The target was an archaeal homing endonuclease LAGLIDADG domain-containing protein.

Target sequence: MEGTILKSLTEIRFGVKSELFANDIHRLLKTLGIISTLTFAPRIKQKSGQHRVHIYRKENFIKFKEIGFSIPFLEERFEQLMKKYKIAENSGGSPR

Starting nanobody binder, numbered sequentially along the chain: QVQLQESGGGLVQAGGSLRLSCAASGNLKNILLTGWYRQAPGKERELVAGILGNDITGYADSVKGRFTISRDNAKNTVYLQMNSLKPEDTAVYYCAVLKLNEELYGELDPYWGQGTQVTVSS

Folding the sequences together gives this model.
């Protein structure tokens, strides 16, 4: 199992037991213009299940970078994601 | 293994102000969300204000423009400045932290404070 940024570098994903917190994260992301998807994964390792918040696509990764997620270990994976989608390029022009 | 200690609650007249504090200790790495929640009698616990990531803040519509969340990283303390208080703001206020558990599945683990009572009289 991969962490919050998957090994394939295709999504940013968070898991939480509480539907309350999953909904709150989803709503907070939406107010920042970040589109996320909620899913439920039942029966993970004797737990009753896990709510998951998924963030896909370059436009959402760009906005997620702006929240400045400050966990140093995840920052390396996030930098790799940004390089994959060329988000560190000049944002003043249209990408081709 | 996060411990949260709220303070600053109390009784205040409508129109008044209070400042809540949430001092955090323990393993403070990998925090995605720090938030203030409240629960009034007979109601569900609701997010009042939160800090996502480093400094992106969000507010419930009912408190927007009246409440301000802030953080002092040197003191590991999060504040909620509550202005123009109304009787409907009466609730127990809880500090919460969502911390990333990297060891298994990217699971966010919640930690709660004990709560502090805020009572706004008319």
């Amino acid at each position: 199992m991969e962490g919050t940024i998957l090994k394939s570098l295709t999504e940013i994903r968070f898991g939480v037991k509480s539907e309350l917190f999953a909904n709150d994260i989803h709503r907070l992301l939406k107010t920042l213009g970040i589109i996320s998807t909620l899913t439920f994964a039942p029966r993970i390792k004797q737990k009753s299940g896990q709510h998951r918040v998924h963030i896909y696509r370059k436009e959402n990764f760009i906005k997620f970078k702006e929240i400045g997620f400050s966990i140093p270990f995840l920052e390396e994976r996030f930098e790799q994601l940004m390089k994959k989608y060329k988000i560190a390029e000049n944002s003043g022009g249209s990408p081709r | 293994q996060v411990q949260l200690q709220e303070s600053g609650g109390g009784l205040v007249q409508a129109g008044g102000s209070l400042r809540l504090s949430c001092a955090a200790s323990g393993n403070l790495k990998n925090i995605l969300l720090t938030g203030w929640y409240r629960q009034a009698p007979g109601k569900e616990r609701e997010l009042v204000a939160g800090i996502l990531g480093n400094d992106i803040t969000g507010y419930a519509d009912s408190v927007k423009g009246r409440f301000t969340i802030s953080r002092d990283n040197a003191k590991n303390t999060v504040y909620l400045q509550m202005n123009s208080l109304k009787p409907e703001d009466t609730a127990v206020y809880y500090c919460a932290v969502l911390k990333l558990n990297e060891e298994l599945y990217g699971e966010l683990d919640p930690y709660w404070g004990q709560g502090t009572q805020v009572t706004v009289s008319s």

Nothing was measured in a lab: every structure and outcome here is a computational prediction.

## Round 1: N54R, L104V, P110D

Set against the starting design, N54R, L104V and P110D were predicted to bind about equally well. The binder's R54 kept the backbone hydrogen bond to target I67 and the contact with target G68, while D110 rested on target F21 as the proline had. Binder position 104 had no steady partner either way, and I56 lost touch with target I67. The starting sequence remained the working design.

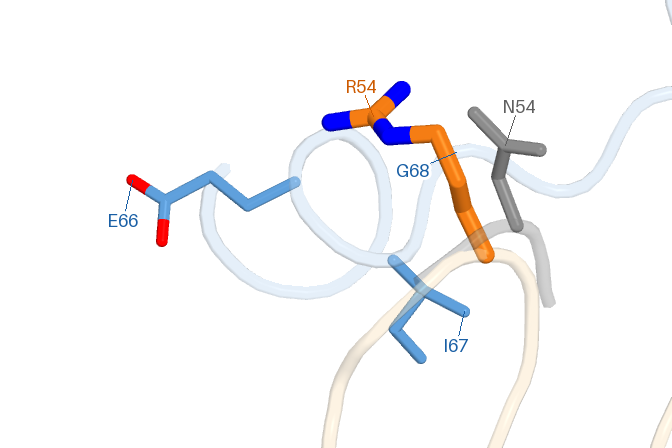
N54R beside target E66, I67 and G68, with the old side chain in gray, the new one in orange and target residues in blue. Throughout, dashed lines are the polar contacts of just the one model drawn; a bond that most other predictions lack is treated as absent in the text.

## Round 2: G106T, L108R

In silico, G106T and L108R sharply lowered affinity for the target. Both original CDR3 residues had formed backbone hydrogen bonds with target G15, and the leucine had nestled against target F14 and V16. The variant could not be placed reliably. A charge on that hydrophobic patch may have been costly, as may a branched residue where glycine had brought the backbones together.

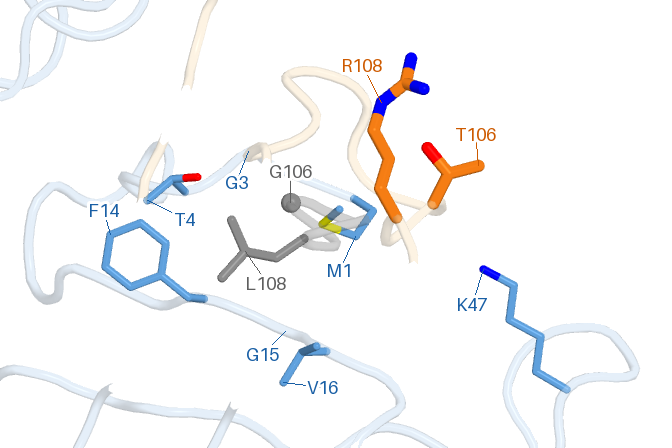
G106T and L108R with target F14, G15 and V16.

## Round 3: G58Y, L104S, Y105Q

Introducing G58Y, L104S and Y105Q was predicted to raise binding. In the binder's CDR2, G58 had only grazed target L28, whereas tyrosine lay against target L28 and T31 and hydrogen-bonded to R27. Its ring and hydroxyl plausibly suited this partly polar stretch of helix.

In CDR3, S104 brushed the target's N-terminus, and Q105 gained contact with target F73 and a backbone hydrogen bond to target T4. Either loop could have supplied the gain, and all three edits entered the working design.

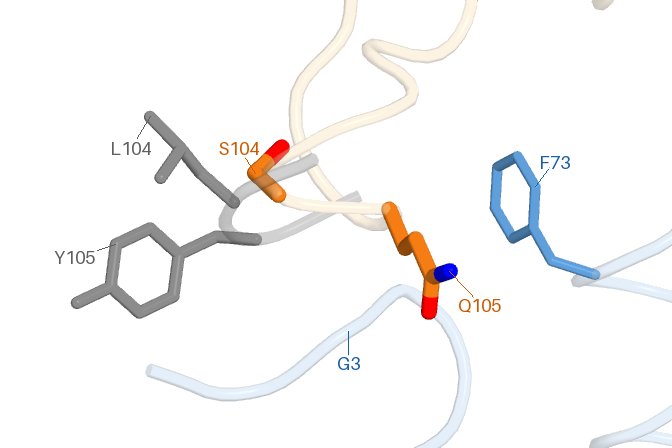
Y105Q and L104S with target G3 and F73.

## Round 4: N30G, L52F

N30G and L52F in the binder greatly weakened predicted binding. Glycine gave up most of the asparagine's contact with target I71, while phenylalanine kept target I67 and added L28 and L32. Nearby, binder N54 lost its backbone hydrogen bond to target G68. Those losses may have outweighed the ring's extra reach, though the two edits were not separated.

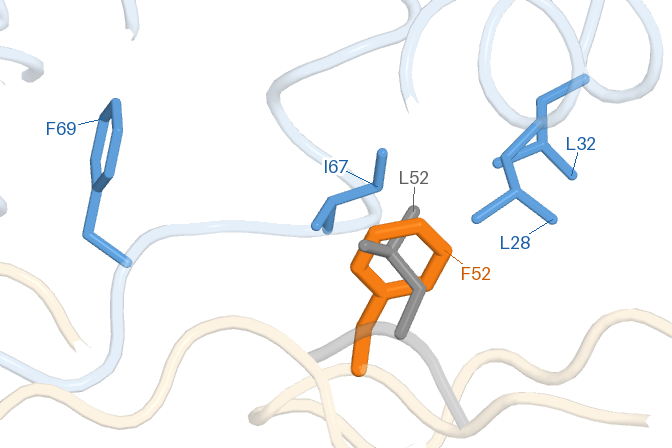
L52F among target L28, L32, I67 and F69.

## Round 5: L33V, L52I

With L33V and L52I introduced, the computed verdict was weaker binding. Binder V33 still met target L28, and I52 reached target L28 and L32 as well as I67. However, binder N54 again came away from target G68, and Y37 from target L20. Both new residues branch closer to the backbone than leucine does, which may have disturbed their neighbours' fit.

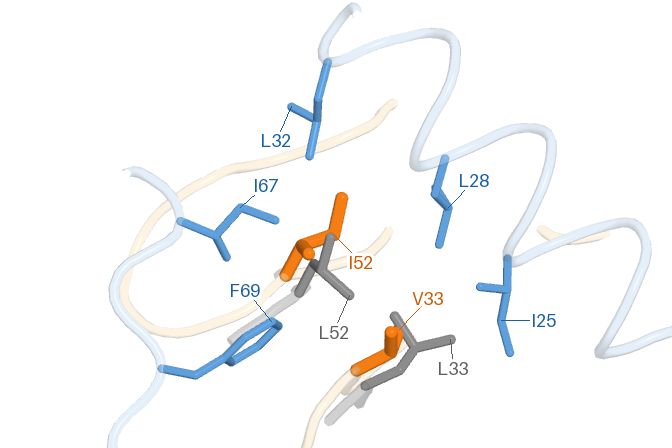
L52I and L33V with target I25, L28, L32 and I67.

## Round 6: L32R, L98I, S104K

Compared with the working design, L32R, L98I and S104K were predicted to bind far worse, and no dependable complex emerged. Binder L32 had sat against target F14 and F69, and L98 against target F21 and I25, while S104 had hardly participated. Arginine between two aromatic residues, with its charge potentially buried, was a plausible culprit, but it was never tried alone.

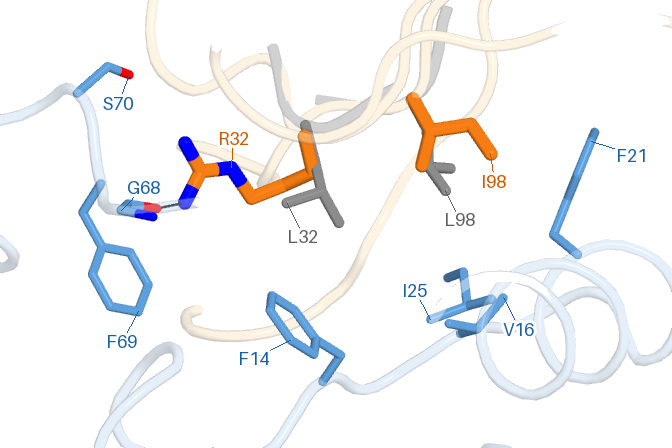
L32R and L98I with target F14, F21, I25 and F69.

## Round 7: Y58Q, P110L

In the model, Y58Q and P110L cut affinity steeply and left the binder's position uncertain. The edits removed the tyrosine that had engaged target R27, L28 and T31, along with the proline on target F21. Glutamine can hydrogen-bond but offers no broad, flat face. Losing the proline had been tolerated in round 1, so suspicion fell on the missing tyrosine or on leucine's bulk.

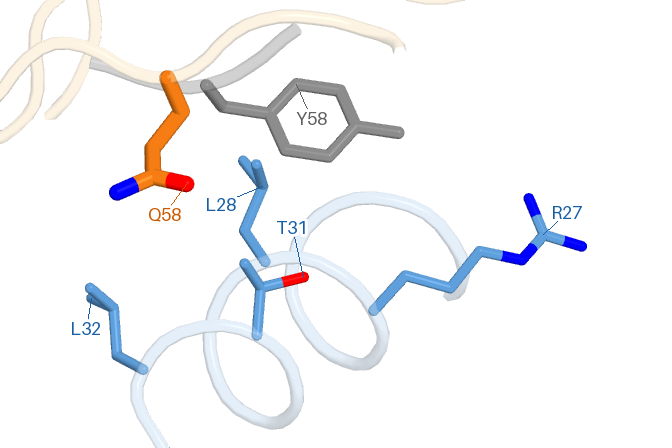
Y58Q beside target R27, L28, T31 and L32.

## Round 8: L33G, Y58E

Introducing L33G and Y58E was predicted to lower binding substantially. Both original side chains had leaned on target L28, and the variant found no convincing placement. Glycine offers no side chain to cover that leucine, and glutamate brings a charge, so the pair probably stripped away hydrophobic cover. Any attraction to target R27 was apparently too little to compensate.

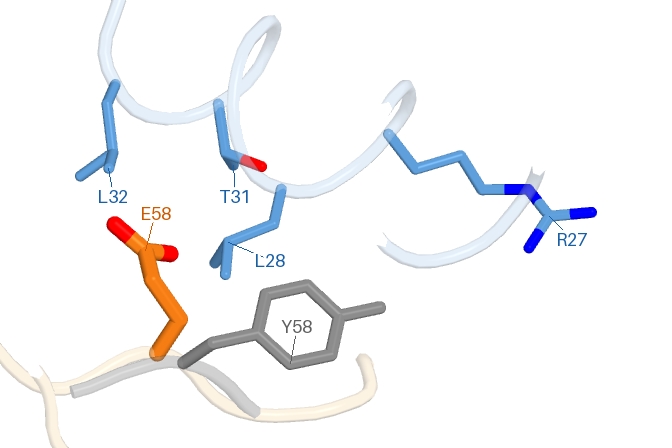
Y58E beside target R27, L28, T31 and L32.

## Round 9: L33N, Y58L, L98A

L33N, Y58L and L98A in the binder left modelled binding much weaker, and the binder shifted on the target. Its N33 only skimmed target I25 and L28, and A98 kept target F21 but fell short of I25. Binder L58 touched target L28, T31 and L32 without the hydrogen bond to R27. Together, the edits seemed to loosen the fit along this helix.

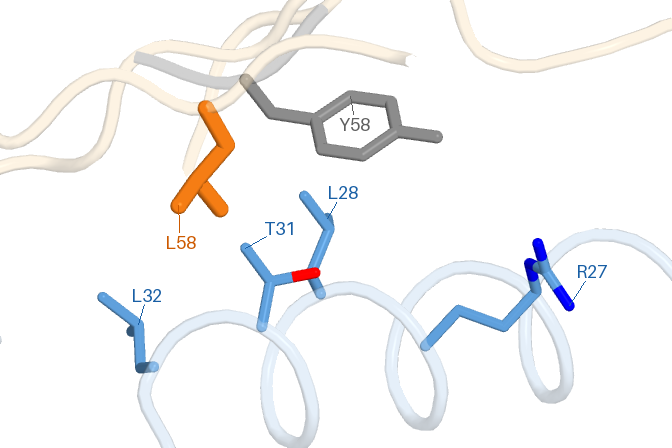
Y58L beside target R27, L28, T31 and L32.

## Round 10: L100D, S104Q

Once L100D and S104Q were introduced, the prediction was for impaired binding. Binder L100 had pressed against target F14 and F73, whereas aspartate made only glancing contact with target T4, I71 and F73. Binder Q104 gained a hydrogen bond to target K47, but that probably could not repay the cost of putting a carboxylate in hydrophobic surroundings.

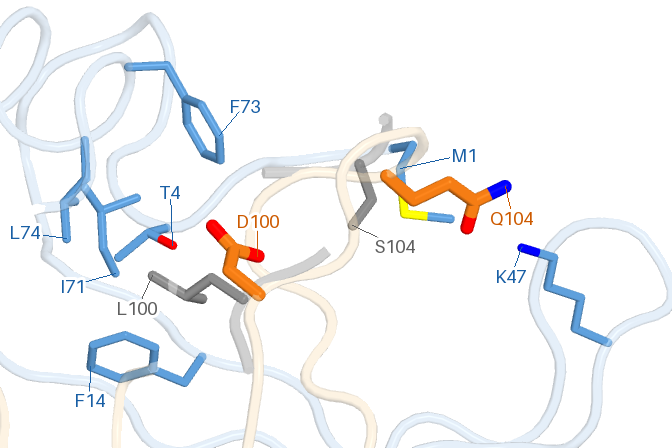
L100D and S104Q with target F14, K47, I71 and F73.

## Round 11: L32I, L108W, P110K

Next to the working design, L32I, L108W and P110K came out far worse in predicted binding. The replaced residues had together covered target F14, V16, F21 and F69, and the new arrangement was too uncertain to interpret. Tryptophan may have been too large for the space beside the target strand, though isoleucine's shape or lysine's charge could also have contributed.

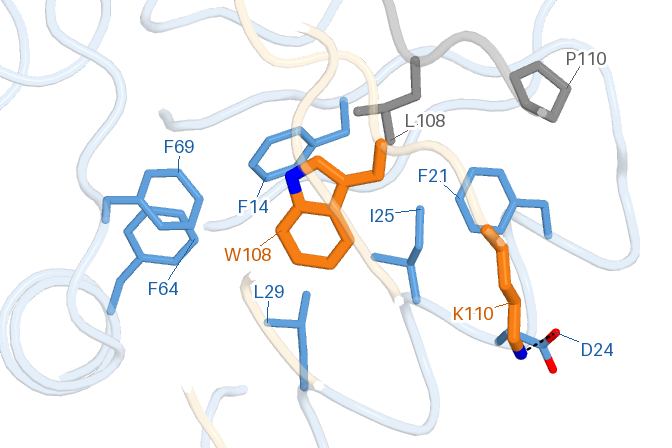
L108W and P110K with target F14, F21, D24 and I25.

## Round 12: N30V, I56D

Computationally, N30V and I56D brought a large drop in affinity. Binder V30 preserved the contact with target I71, while D56 kept target L32 but lost I67. Binder N54 also traded its backbone hydrogen bond with target G68 for a bond to the backbone of target E66. A charge against a leucine, and the rearrangement nearby, offered a likely explanation.

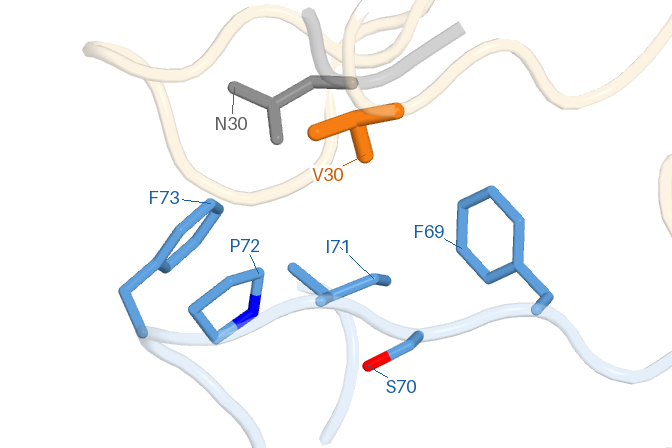
N30V beside target S70, I71, P72 and F73.

## Round 13: L52F, L100I, S104T

Introducing L52F, L100I and S104T was predicted to leave binding about the same. Binder F52 spread across target L28, L29, L32 and I67, while I100 retained target F14 and F73 and added I71. Binder T104 merely brushed the target's N-terminus, and L47 lost target L28. The hydrophobic swaps appeared tolerable, but their broader contact brought no clear gain, and they were not kept.

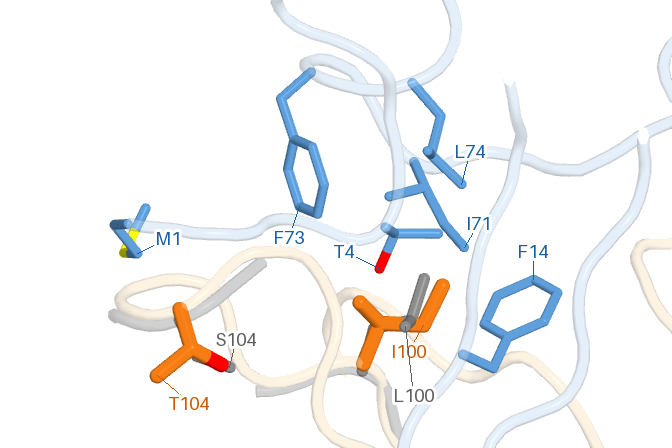
L100I and S104T with target T4, F14, I71 and F73.

## Round 14: G53M, S104L

G53M and S104L in the binder weakened computed binding. Methionine reached target F69, but binder L52 lost target I67, and N54 lost its backbone hydrogen bond with target G68. Binder L104 found no steady partner. The glycine may have mattered by leaving CDR2 room to settle against the target loop.

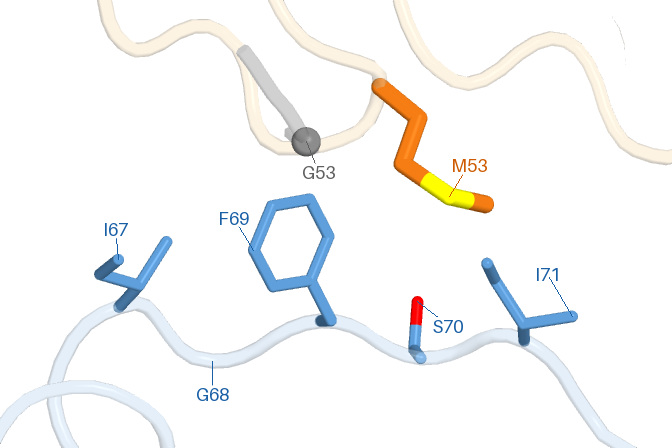
G53M beside target I67, G68, F69 and S70.

## Round 15: I56G, T57I

With I56G and T57I introduced, the predicted verdict for binding was improvement. Glycine surrendered most of the old contact with target L32 and I67, and binder I57 only grazed target L32. The gains lay nearby: binder L52 picked up target L28 and L29, and D55 formed a backbone hydrogen bond with target I67.

Although binder L33 and L47 both let go of target L28, a more flexible CDR2 may have seated itself better. Both edits joined the working design.

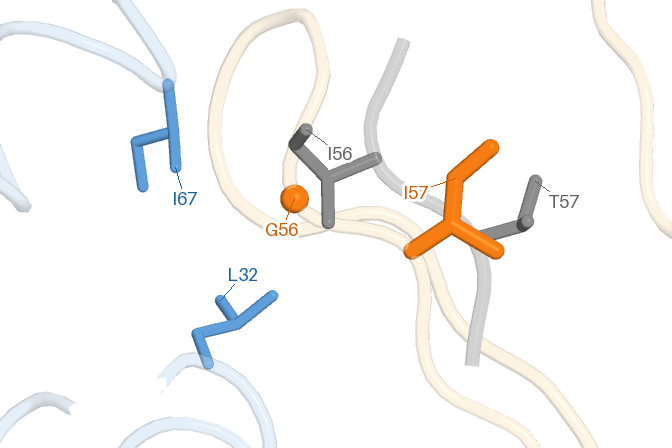
I56G and T57I with target L32 and I67.

## Round 16: L52F, N54I

Against the updated working design, L52F and N54I were predicted to bind better, and both were kept. Binder F52 left target I67, retained L28 and L29, and reached F14, L32 and F64. Binder I54 stayed against target G68 and F69, keeping the backbone hydrogen bond to G68 but losing the one to I67.

The ring had not reached target F14 or F64 in rounds 4 and 13. The remodelled CDR2, perhaps helped by isoleucine, may have let it sit deeper.

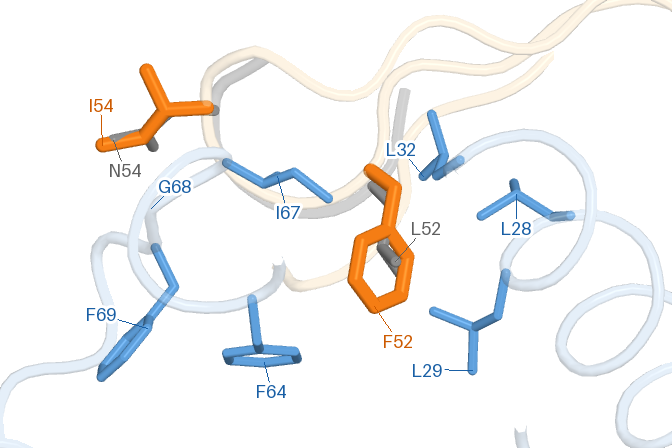
L52F and N54I with target L28, L29, L32, F64, G68 and F69.

## Round 17: F52L, Q105P

In silico, F52L and Q105P lowered affinity. Leucine regained target I67 but gave up F14, L32 and F64. Proline added contact with target F73, where glutamine had by now only skimmed target G3. The result supported a role for the larger ring at binder position 52, although proline's constraint on the CDR3 backbone could have shared the blame.

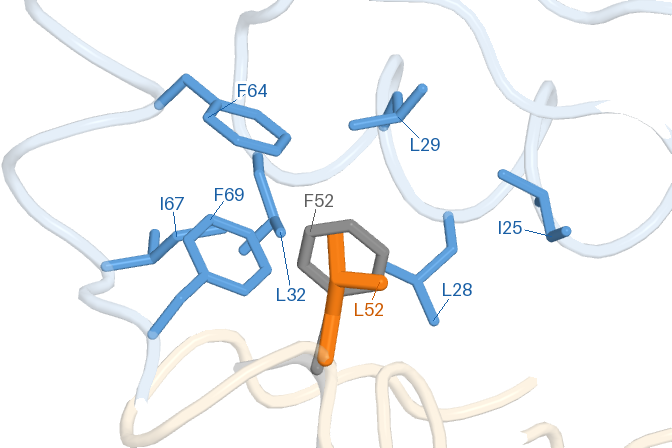
F52L among target L28, L29, L32, F64 and I67.

## Round 18: G56I, Y58F

Introducing G56I and Y58F was predicted to lower binding greatly. Binder I56 recovered target L32 and I67, but F52 lost target F14 and F64, and D55 lost its backbone hydrogen bond to target I67. Lacking the hydroxyl, binder F58 kept target L28 but not T31. The restored isoleucine may have propped CDR2 away from its deeper seat, though its effect was not isolated.

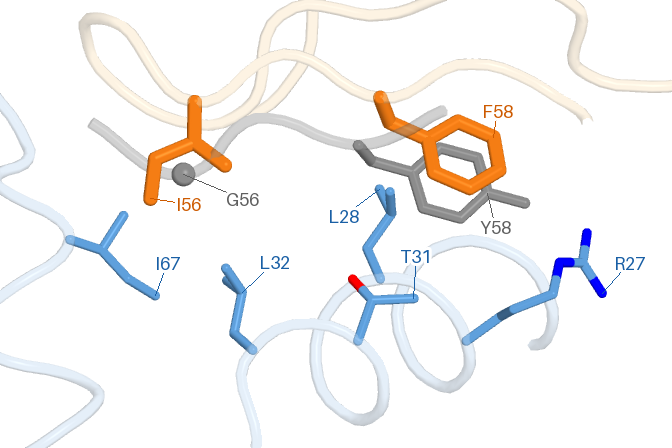
Y58F and G56I with target R27, L28, T31, L32 and I67.

## The resulting design

The best design came from round 16 and was predicted to bind far better than the start, with a confidently modelled interface. It carried L52F, N54I, I56G, T57I, G58Y, L104S and Y105Q.

Final sequence: QVQLQESGGGLVQAGGSLRLSCAASGNLKNILLTGWYRQAPGKERELVAGIFGIDGIYYADSVKGRFTISRDNAKNTVYLQMNSLKPEDTAVYYCAVLKLNEESQGELDPYWGQGTQVTVSS

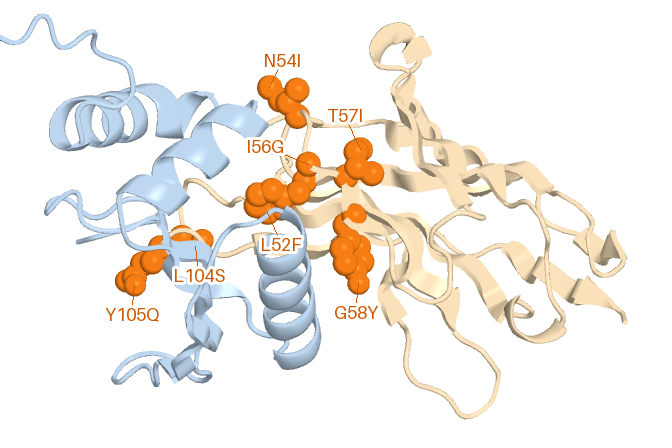
The whole final complex, with the target in pale blue, the binder in pale orange and side chains that differ from the start as orange spheres.

## What this target wanted

The predictions favored hydrophobic side chains of the appropriate size, supported by backbone hydrogen bonds. Because edits always came in groups, preferences at single positions remained inferences.

In the binder's CDR2, the favored combination put phenylalanine at 52 among target F14, L28, L29, L32 and F64, with glycines at 53 and 56 apparently giving it room. The backbones of binder I54 and D55 paired with target G68 and I67, respectively. Tyrosine at 58 covered target L28 and T31, and every variant that replaced it fared far worse.

Elsewhere, the predictions favored medium-sized aliphatic residues: binder L32 on target F14, L98 on target F21 and I25, L100 on target I71, F73 and L74, and L108 on target F14 and V16. Binder G106 and L108 held the backbone of target G15. The unedited framework residues Y37 and W112 met target F21, with Y37 also hydrogen-bonding to target D24. Binder position 104 seemed to matter little.

The changes to avoid were charges at binder positions 32, 56, 58, 100 and 108, and added bulk at 53, 56, 106 or 108. Extra contact alone did not reliably improve predicted binding, especially when it came at the expense of CDR2's backbone hydrogen bonds to the target.